# Fitting a minibinder to protein-disulfide isomerase

How do you grip a surface where greasy side chains sit among charged ones? This site on a protein-disulfide isomerase from the FCB group of bacteria offers a tryptophan, a methionine and small nonpolar residues, bordered by lysines, arginines and glutamates. A binder must cover the former without stranding the latter.

Target: MKKWILLIVFLTISISAADDADKGTLTSIGQPVPEFSVVCIDDEECNIKQLRGKVVLINFFATWCAPCMAEMPELEKRIWRRYKNEDFVVISIGREHTTKQLKKFNKKKKFSFPIAADPDRKIYSLFAGQYIPRNYLIDKHGRIIYQSIGFDQDEFGVLIKTIENELK

Starting binder: QLPPLTPEEEEAFHDLHVLIERLKAGDDDAIDEIRAIIRALRARLGDPEQRERNRKSYEDMNRSLDWLLRQLRRKGVPPDEDLLQ

The two are predicted to dock like this:
Amino acid sequence: MKKWILLIVFLTISISAADDADKGTLTSIGQPVPEFSVVCIDDEECNIKQLRGKVVLINFFATWCAPCMAEMPELEKRIWRRYKNEDFVVISIGREHTTKQLKKFNKKKKFSFPIAADPDRKIYSLFAGQYIPRNYLIDKHGRIIYQSIGFDQDEFGVLIKTIENELK
Amino acid sequence: QLPPLTPEEEEAFHDLHVLIERLKAGDDDAIDEIRAIIRALRARLGDPEQRERNRKSYEDMNRSLDWLLRQLRRKGVPPDEDLLQ
């Protein structure tokens, strides 16, 4: 066995880290969603435990994250506007951003789904150690039924189908 | 954790989602503005003390940089032009 070659391949894989995304994930499909409270930029407080009976999409992003910025218009148009009047909620959480920064961010575009701040990374760190965007779909009983890393149109379509199935 | 964004970085990133939508819609005037964001990301990534203190967050920021570079390559923009300045 060429241990030196394996170390080189391992180091290059670690540098390009994107292909090994699940190593940063701390959650498993079927587990109870980690408990947290968050304050949205409209100053409403939400505790995740209070959302039982609703399907919840938790989205983690940052304003400097280009694939996150490509995803958010799709989330607005293809998910939030379609399902906001059902037993469904979106919470988009700005990792390492303050409420003030996220208010400024949303002033121009005015995304209509809930946006909340995670300035110290405490909420994100319950779910993962690295990589955004991340999506977590929570069923009406508070269990994780879908999780993803990155933004891909085919995977986003799978997310939409999963939401539809849970809302029936 | 990444250090807090400077006011200059906040301004550069403020409209990133709009610029991406403009590029996807064929608005090539967004390319120069996206280049400015690429330069801002590279400036943060080029600080060795920041990289060491914030390794995991820097990996995430590097993924964002790589994603932007891929979008510009799809438009025929040379990948290294922004680095020569």
């Amino acid at each position: 066995m060429k241990k030196w070659i394996l170390l080189i391949v391992f180091l290059t894989i670690s540098i390009s880290a994107a292909d090994d995304a699940d190593k940063g994930t701390l959650t498993s499909i079927g587990q109870p969603v980690p408990e947290f409270s968050v304050v949205c930029i409209d100053d409403e407080e939400c505790n995740i435990k209070q959302l039982r009976g609703k399907v919840v999409l938790i989205n983690f992003f940052a304003t400097w994250c280009a694939p996150c910025m490509a995803e958010m218009p799709e989330l607005e148009k293809r998910i939030w506007r379609r399902y906001k009047n059902e037993d469904f909620v979106v919470i988009s959480i700005g990792r390492e951003h303050t409420t003030k920064q996220l208010k400024k961010f949303n002033k121009k575009k005015k995304f209509s789904f809930p946006i909340a701040a995670d300035p110290d990374r405490k909420i994100y760190s319950l779910f993962a150690g690295q990589y955004i965007p991340r999506n977590y779909l929570i069923d009406k009983h508070g269990r994780i039924i879908y999780q993803s890393i990155g933004f891909d149109q085919d995977e986003f379509g799978v997310l939409i189908k999963t939401i539809e199935n849970e809302l029936k | 954790q990444l250090p807090p964004l400077t006011p200059e970085e906040e301004e550069a990133f403020h409209d990133l989602h709009v610029l991406i939508e403009r590029l996807k819609a064929g608005d090539d005037d967004a390319i120069d503005e996206i280049r400015a964001i690429i330069r801002a990301l590279r400036a943060r990534l080029g600080d060795p003390e920041q990289r060491e203190r914030n390794r995991k967050s820097y990996e995430d920021m590097n993924r964002s940089l790589d994603w932007l570079l891929r979008q510009l390559r799809r438009k025929g923009v040379p990948p290294d032009e922004d680095l020569l300045q």

The 85-residue binder meets the site mainly through its first and fourth helices and its N-terminal loop. Every structure and outcome here comes from computation, with nothing measured at the bench.

## Step 1: Lysine in place of Leu16

This variant's affinity probably sinks far below the running best. In the binder's first helix, Leu16 rests against the target's Trp64, Ala66 and Met69. With lysine the complex cannot be placed reliably, likely because a charge is costly to bury among these nonpolar groups.

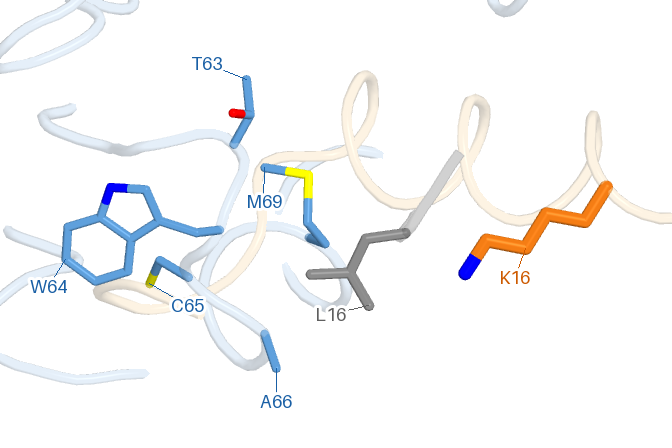
Lysine (orange) in place of Leu16 (gray), overlaid on the earlier pose near target Trp64, Ala66 and Met69 (blue). Throughout, dashed lines are the polar contacts of just the one model drawn; some don't hold up in repeat predictions, and the text doesn't count them.

## Step 2: Threonine in place of Asp15

Predicted binding goes down. The binder's Asp15 forms a salt bridge with target Lys108, which neutral threonine cannot reproduce. Threonine also suits helices poorly. Either could matter, but the variant's pose is too uncertain to tell.

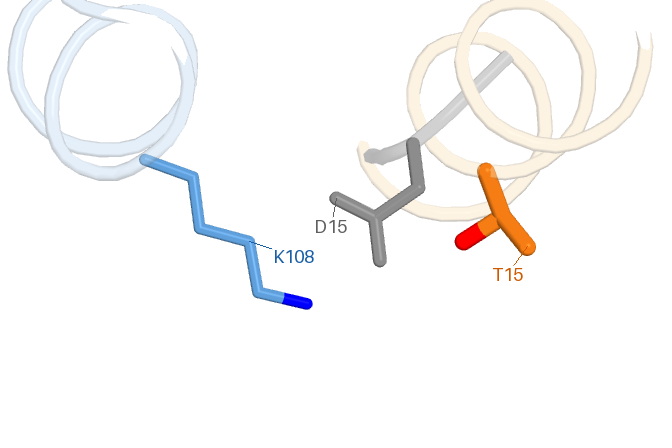
Threonine in place of Asp15, overlaid on the earlier pose beside target Lys108.

## Step 3: Serine in place of Ile20

The serine variant is predicted to bind worse. Ile20, one helical turn beyond Leu16, covers the target's Ala66, Met69 and Ala70. No dependable pose emerges with serine, which is presumably too small and polar to cover that patch.

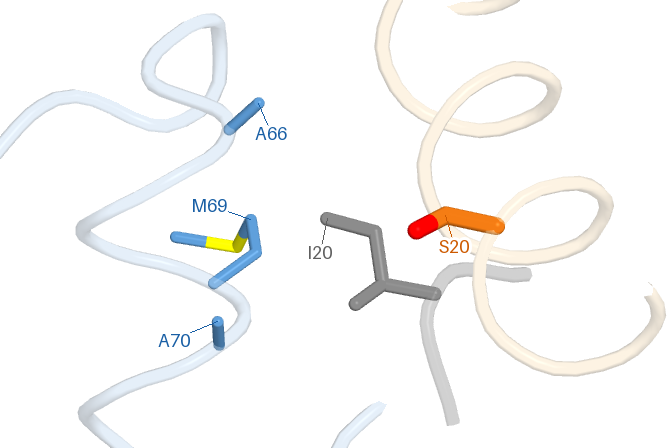
Serine in place of Ile20, with target Ala66, Met69 and Ala70.

## Step 4: Arginine in place of Glu21

Here's the deal with arginine: expected binding is weaker. The binder's Glu21 lies against target Pro73, and the variant's placement is unclear. Reversing the charge near target Lys109 may introduce repulsion.

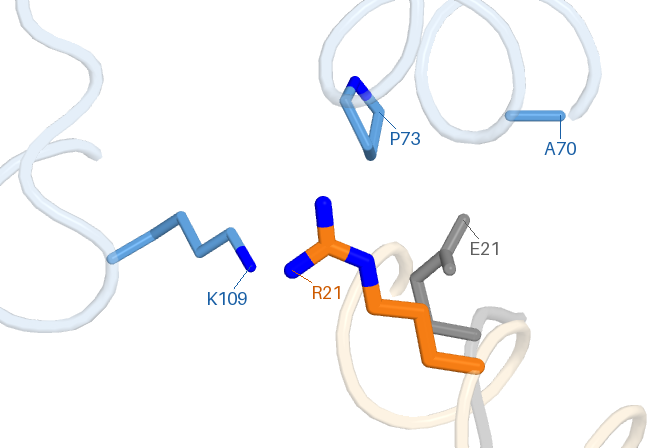
Arginine in place of Glu21, overlaid on the earlier pose near target Ala70, Pro73 and Lys109.

## Step 5: Glutamate in place of Phe13

Following this replacement, the modelled complex is much less stable. Phe13, in the binder's first helix, leans on target Trp64. Glutamate trades a broad aromatic surface for a charge that prefers water, which may explain why no convincing arrangement remains.

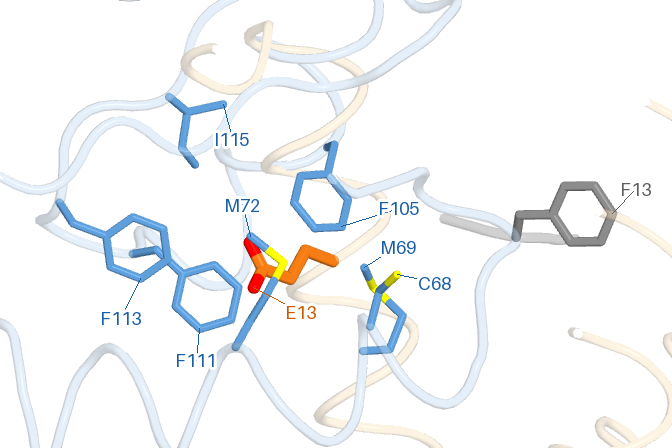
Glutamate in place of Phe13, overlaid on the earlier pose with target residues including Met69, Phe105 and Phe111.

## Step 6: Arginine in place of Lys56

Affinity probably rises above the running best. At this position in the binder's fourth helix, both lysine and arginine lie against target Gln130. Arginine keeps the charge, and its flat guanidinium group may fit the glutamine better, though no new contact confirms that. Arg56 is carried forward.

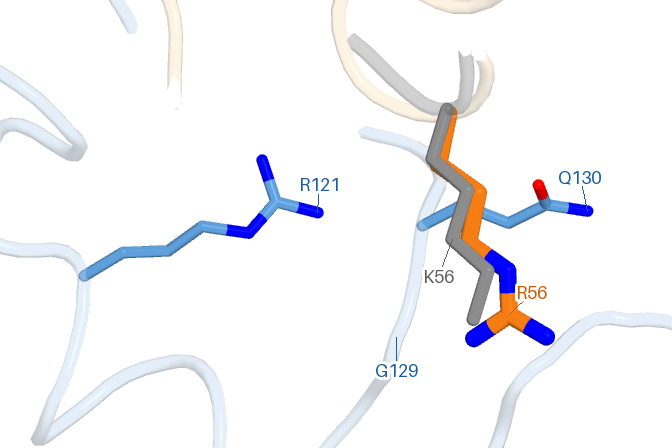
Arginine in place of Lys56, with target Arg121, Gly129 and Gln130.

## Step 7: Proline in place of Glu81

Predicted binding drops sharply from the new running best. Glu81 sits in the binder's C-terminal loop without lasting contact with the target, yet proline leaves the docking uncertain. Contacts do not explain this, though proline might constrain the loop unfavorably.

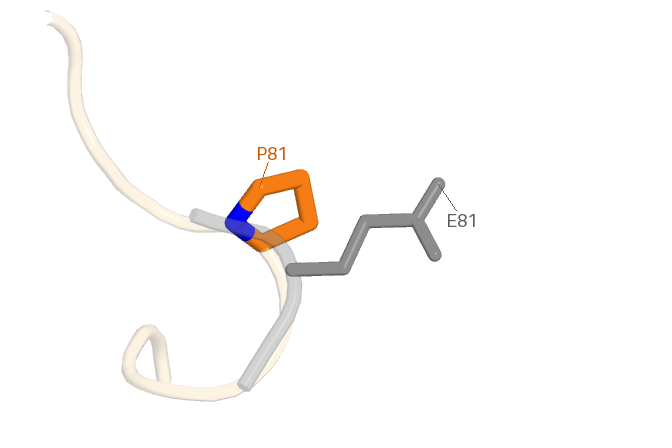
Proline in place of Glu81, overlaid on the earlier pose, with no target residue close enough to draw.

## Step 8: Leucine in place of Pro4

The variant is computed to bind worse. Pro4, in the N-terminal loop, has no persistent target contact, whereas leucine reaches target Glu96 and the binder shifts. Binder Leu5 takes over from Leu2 against target Trp64, Leu16 leaves target Ala66, and Asp15 loses its salt bridge. Proline's rigidity may help position this loop.

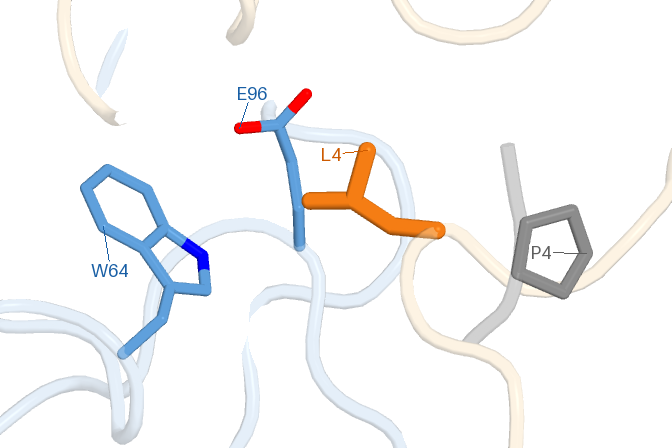
Leucine in place of Pro4, with target Trp64 and Glu96.

## Step 9: Histidine in place of Leu41

With histidine, expected binding is weaker. Position 41, in the binder's second helix, only grazes target Trp64 before and after. Elsewhere, binder His14 gains contact with target Lys109, His17 swaps target Met69 and Phe105 for Pro73, and Asp15's salt bridge disappears. A more polar residue may disturb the packing that supports the first helix.

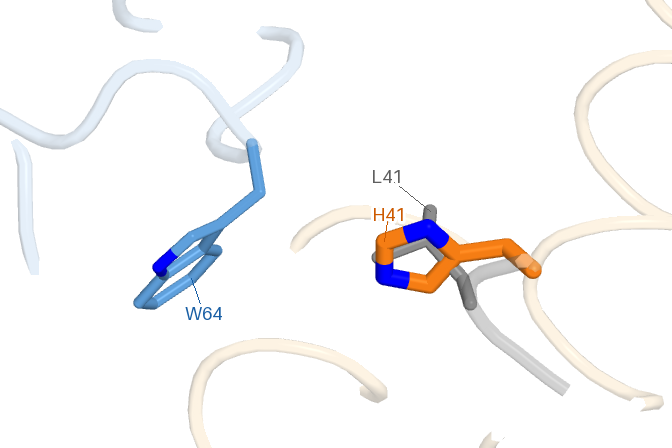
Histidine in place of Leu41, with target Trp64.

## Step 10: Glutamate in place of Leu5

The modelled complex becomes much less stable. Leu5, in the binder's N-terminal loop, brushes the target's Thr63, Trp64, His97 and Gln101. Glutamate gives no trustworthy pose, suggesting that even this lightly engaged position is a poor home for a negative charge.

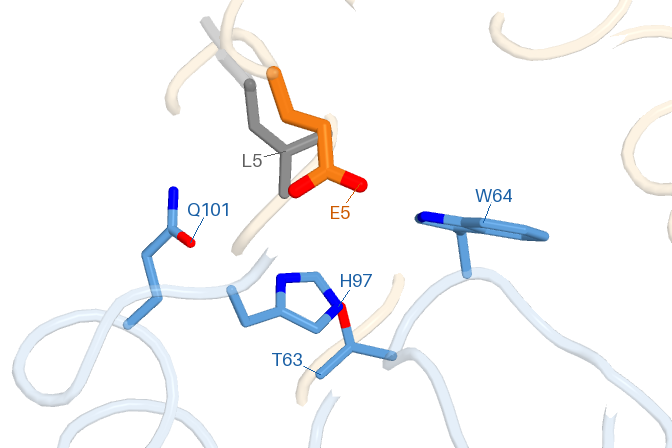
Glutamate in place of Leu5, overlaid on the earlier pose near target Thr63, Trp64, His97 and Gln101.

## Step 11: Asparagine in place of His14

Affinity probably climbs far above the running best. In the binder's first helix, His14 touches target Phe105 and Lys108. Asparagine keeps only Phe105, which the binder's His17 no longer touches. Lost contacts do not explain a gain, but a smaller polar side chain may sit more comfortably along this lysine-rich edge. Asn14 is carried forward alongside Arg56.

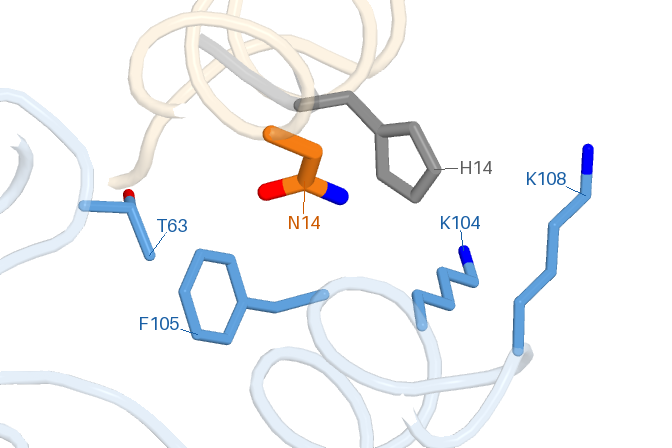
Asparagine in place of His14, with target Thr63, Lys104, Phe105 and Lys108.

## Step 12: Alanine in place of Leu19

Predicted binding falls steeply. Neither residue holds a contact with the target from this first-helix position, but the pose moves. Binder Glu10 loses its salt bridge to target Lys104, Phe13 leaves target Thr63, and Leu5 displaces Leu2 at target Trp64. A new hydrogen bond from binder Arg63 to target Tyr131 apparently cannot compensate. Leu19 may brace the binder's own fold.

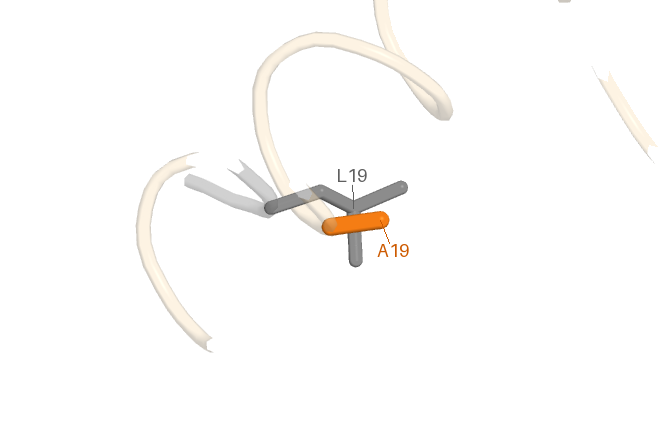
Alanine in place of Leu19, with the old binder overlaid on the new pose and no target residue close enough to draw.

## Step 13: Leucine in place of Pro4, with Asn14 present

This variant is predicted to bind far worse than the running best. Unlike proline, leucine touches target Trp64, as does binder Leu5, while Leu2 again lets go. Binder Asp60 gains a hydrogen bond to the backbone of target Ile132, but His17 loses target Met69 and Phe111. Both leucine variants suggest that new loop contacts come at the expense of established ones.

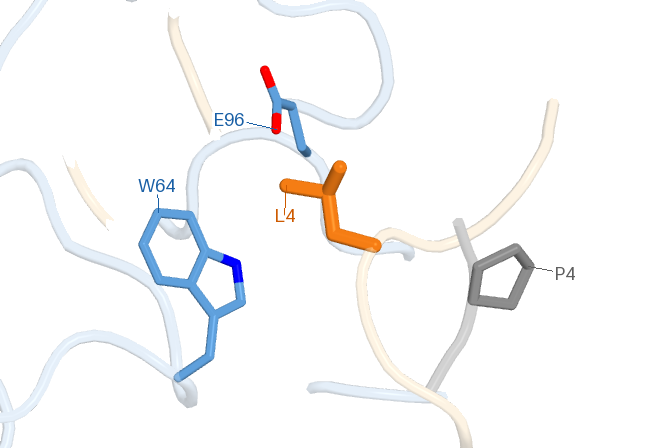
Leucine in place of Pro4 near target Trp64 and Glu96, with the old binder overlaid on the new pose.

## Step 14: Valine in place of Asn54

Expected binding is much weaker with valine. Asn54 lies in a loop just before the binder's fourth helix and has no regular partner on the target. The variant's pose is unresolved, so contacts offer no explanation. Asparagine can adopt backbone shapes that branched valine resists, which might matter here.

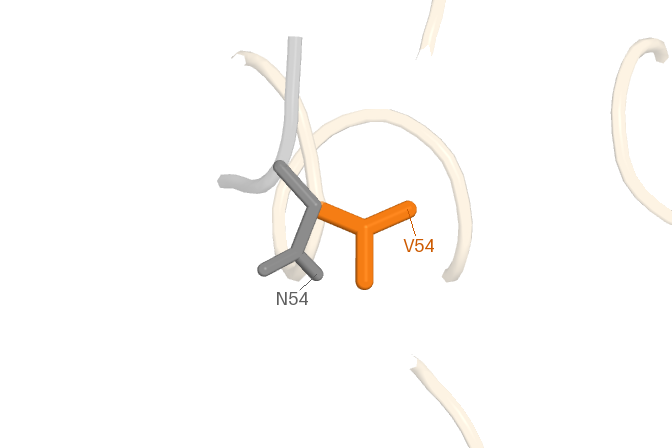
Valine in place of Asn54, overlaid on the earlier pose, with no target residue close enough to draw.

## Step 15: Isoleucine in place of Asn14

Following this replacement, the computed complex is far less stable. The binder's Asn14 touches target Phe105, while isoleucine touches Lys108 instead. Histidine also reached that lysine and also trailed asparagine, so the position seems to prefer a compact polar residue that stays clear of it.

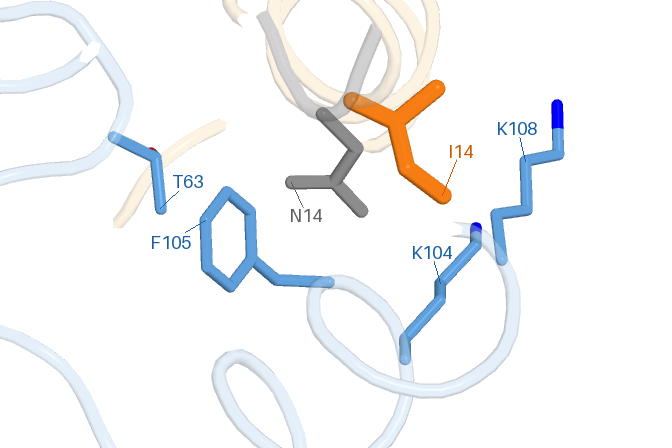
Isoleucine in place of Asn14, with target Thr63, Lys104, Phe105 and Lys108.

## What this target wants from a binder

The best design overall carries arginine in place of Lys56 and asparagine in place of His14. It is predicted to bind far better than the starting binder, with a confidently modelled interface.

Final binder: QLPPLTPEEEEAFNDLHVLIERLKAGDDDAIDEIRAIIRALRARLGDPEQRERNRRSYEDMNRSLDWLLRQLRRKGVPPDEDLLQ

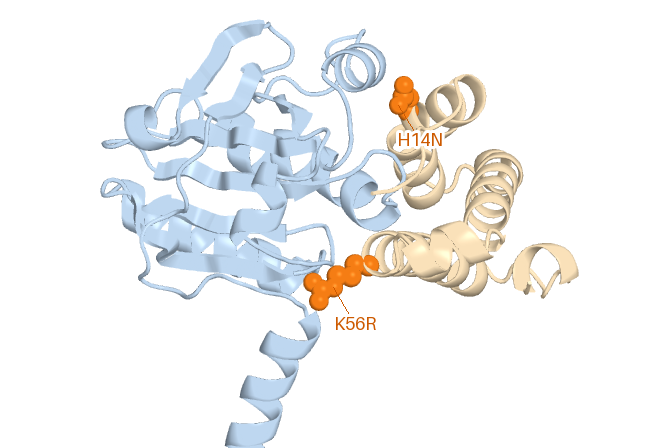
The whole final complex, with the target pale blue, the binder pale orange and the changed side chains as orange spheres.

The predictions favor a nonpolar center. The binder's Phe13, Leu16 and Ile20 cover the target's Trp64, Ala66, Met69 and Ala70, and the charged or small polar replacements tried there all lower predicted binding. Binder Leu2, Met61, Trp67 and Leu68 extend that cover, though none was varied.

Around the center, the models favor asparagine at binder position 14, arginine at 56 and glutamate over arginine at 21. Aspartate also beats threonine at 15, although its salt bridge is absent from the final model. Untested polar contacts complete the interface: binder Glu10, Lys24 and Asp60 pair with target Lys104, Glu74 and Arg95 respectively, while binder Ser57 and Ser64 supply hydrogen bonds.

Finally, the predictions favor keeping the binder's Pro4, Leu5, Leu19, Leu41, Asn54 and Glu81, which touch the target little or not at all. Avoid burying charge in the nonpolar patch, and avoid assuming that a residue is free to change because it lies outside the interface.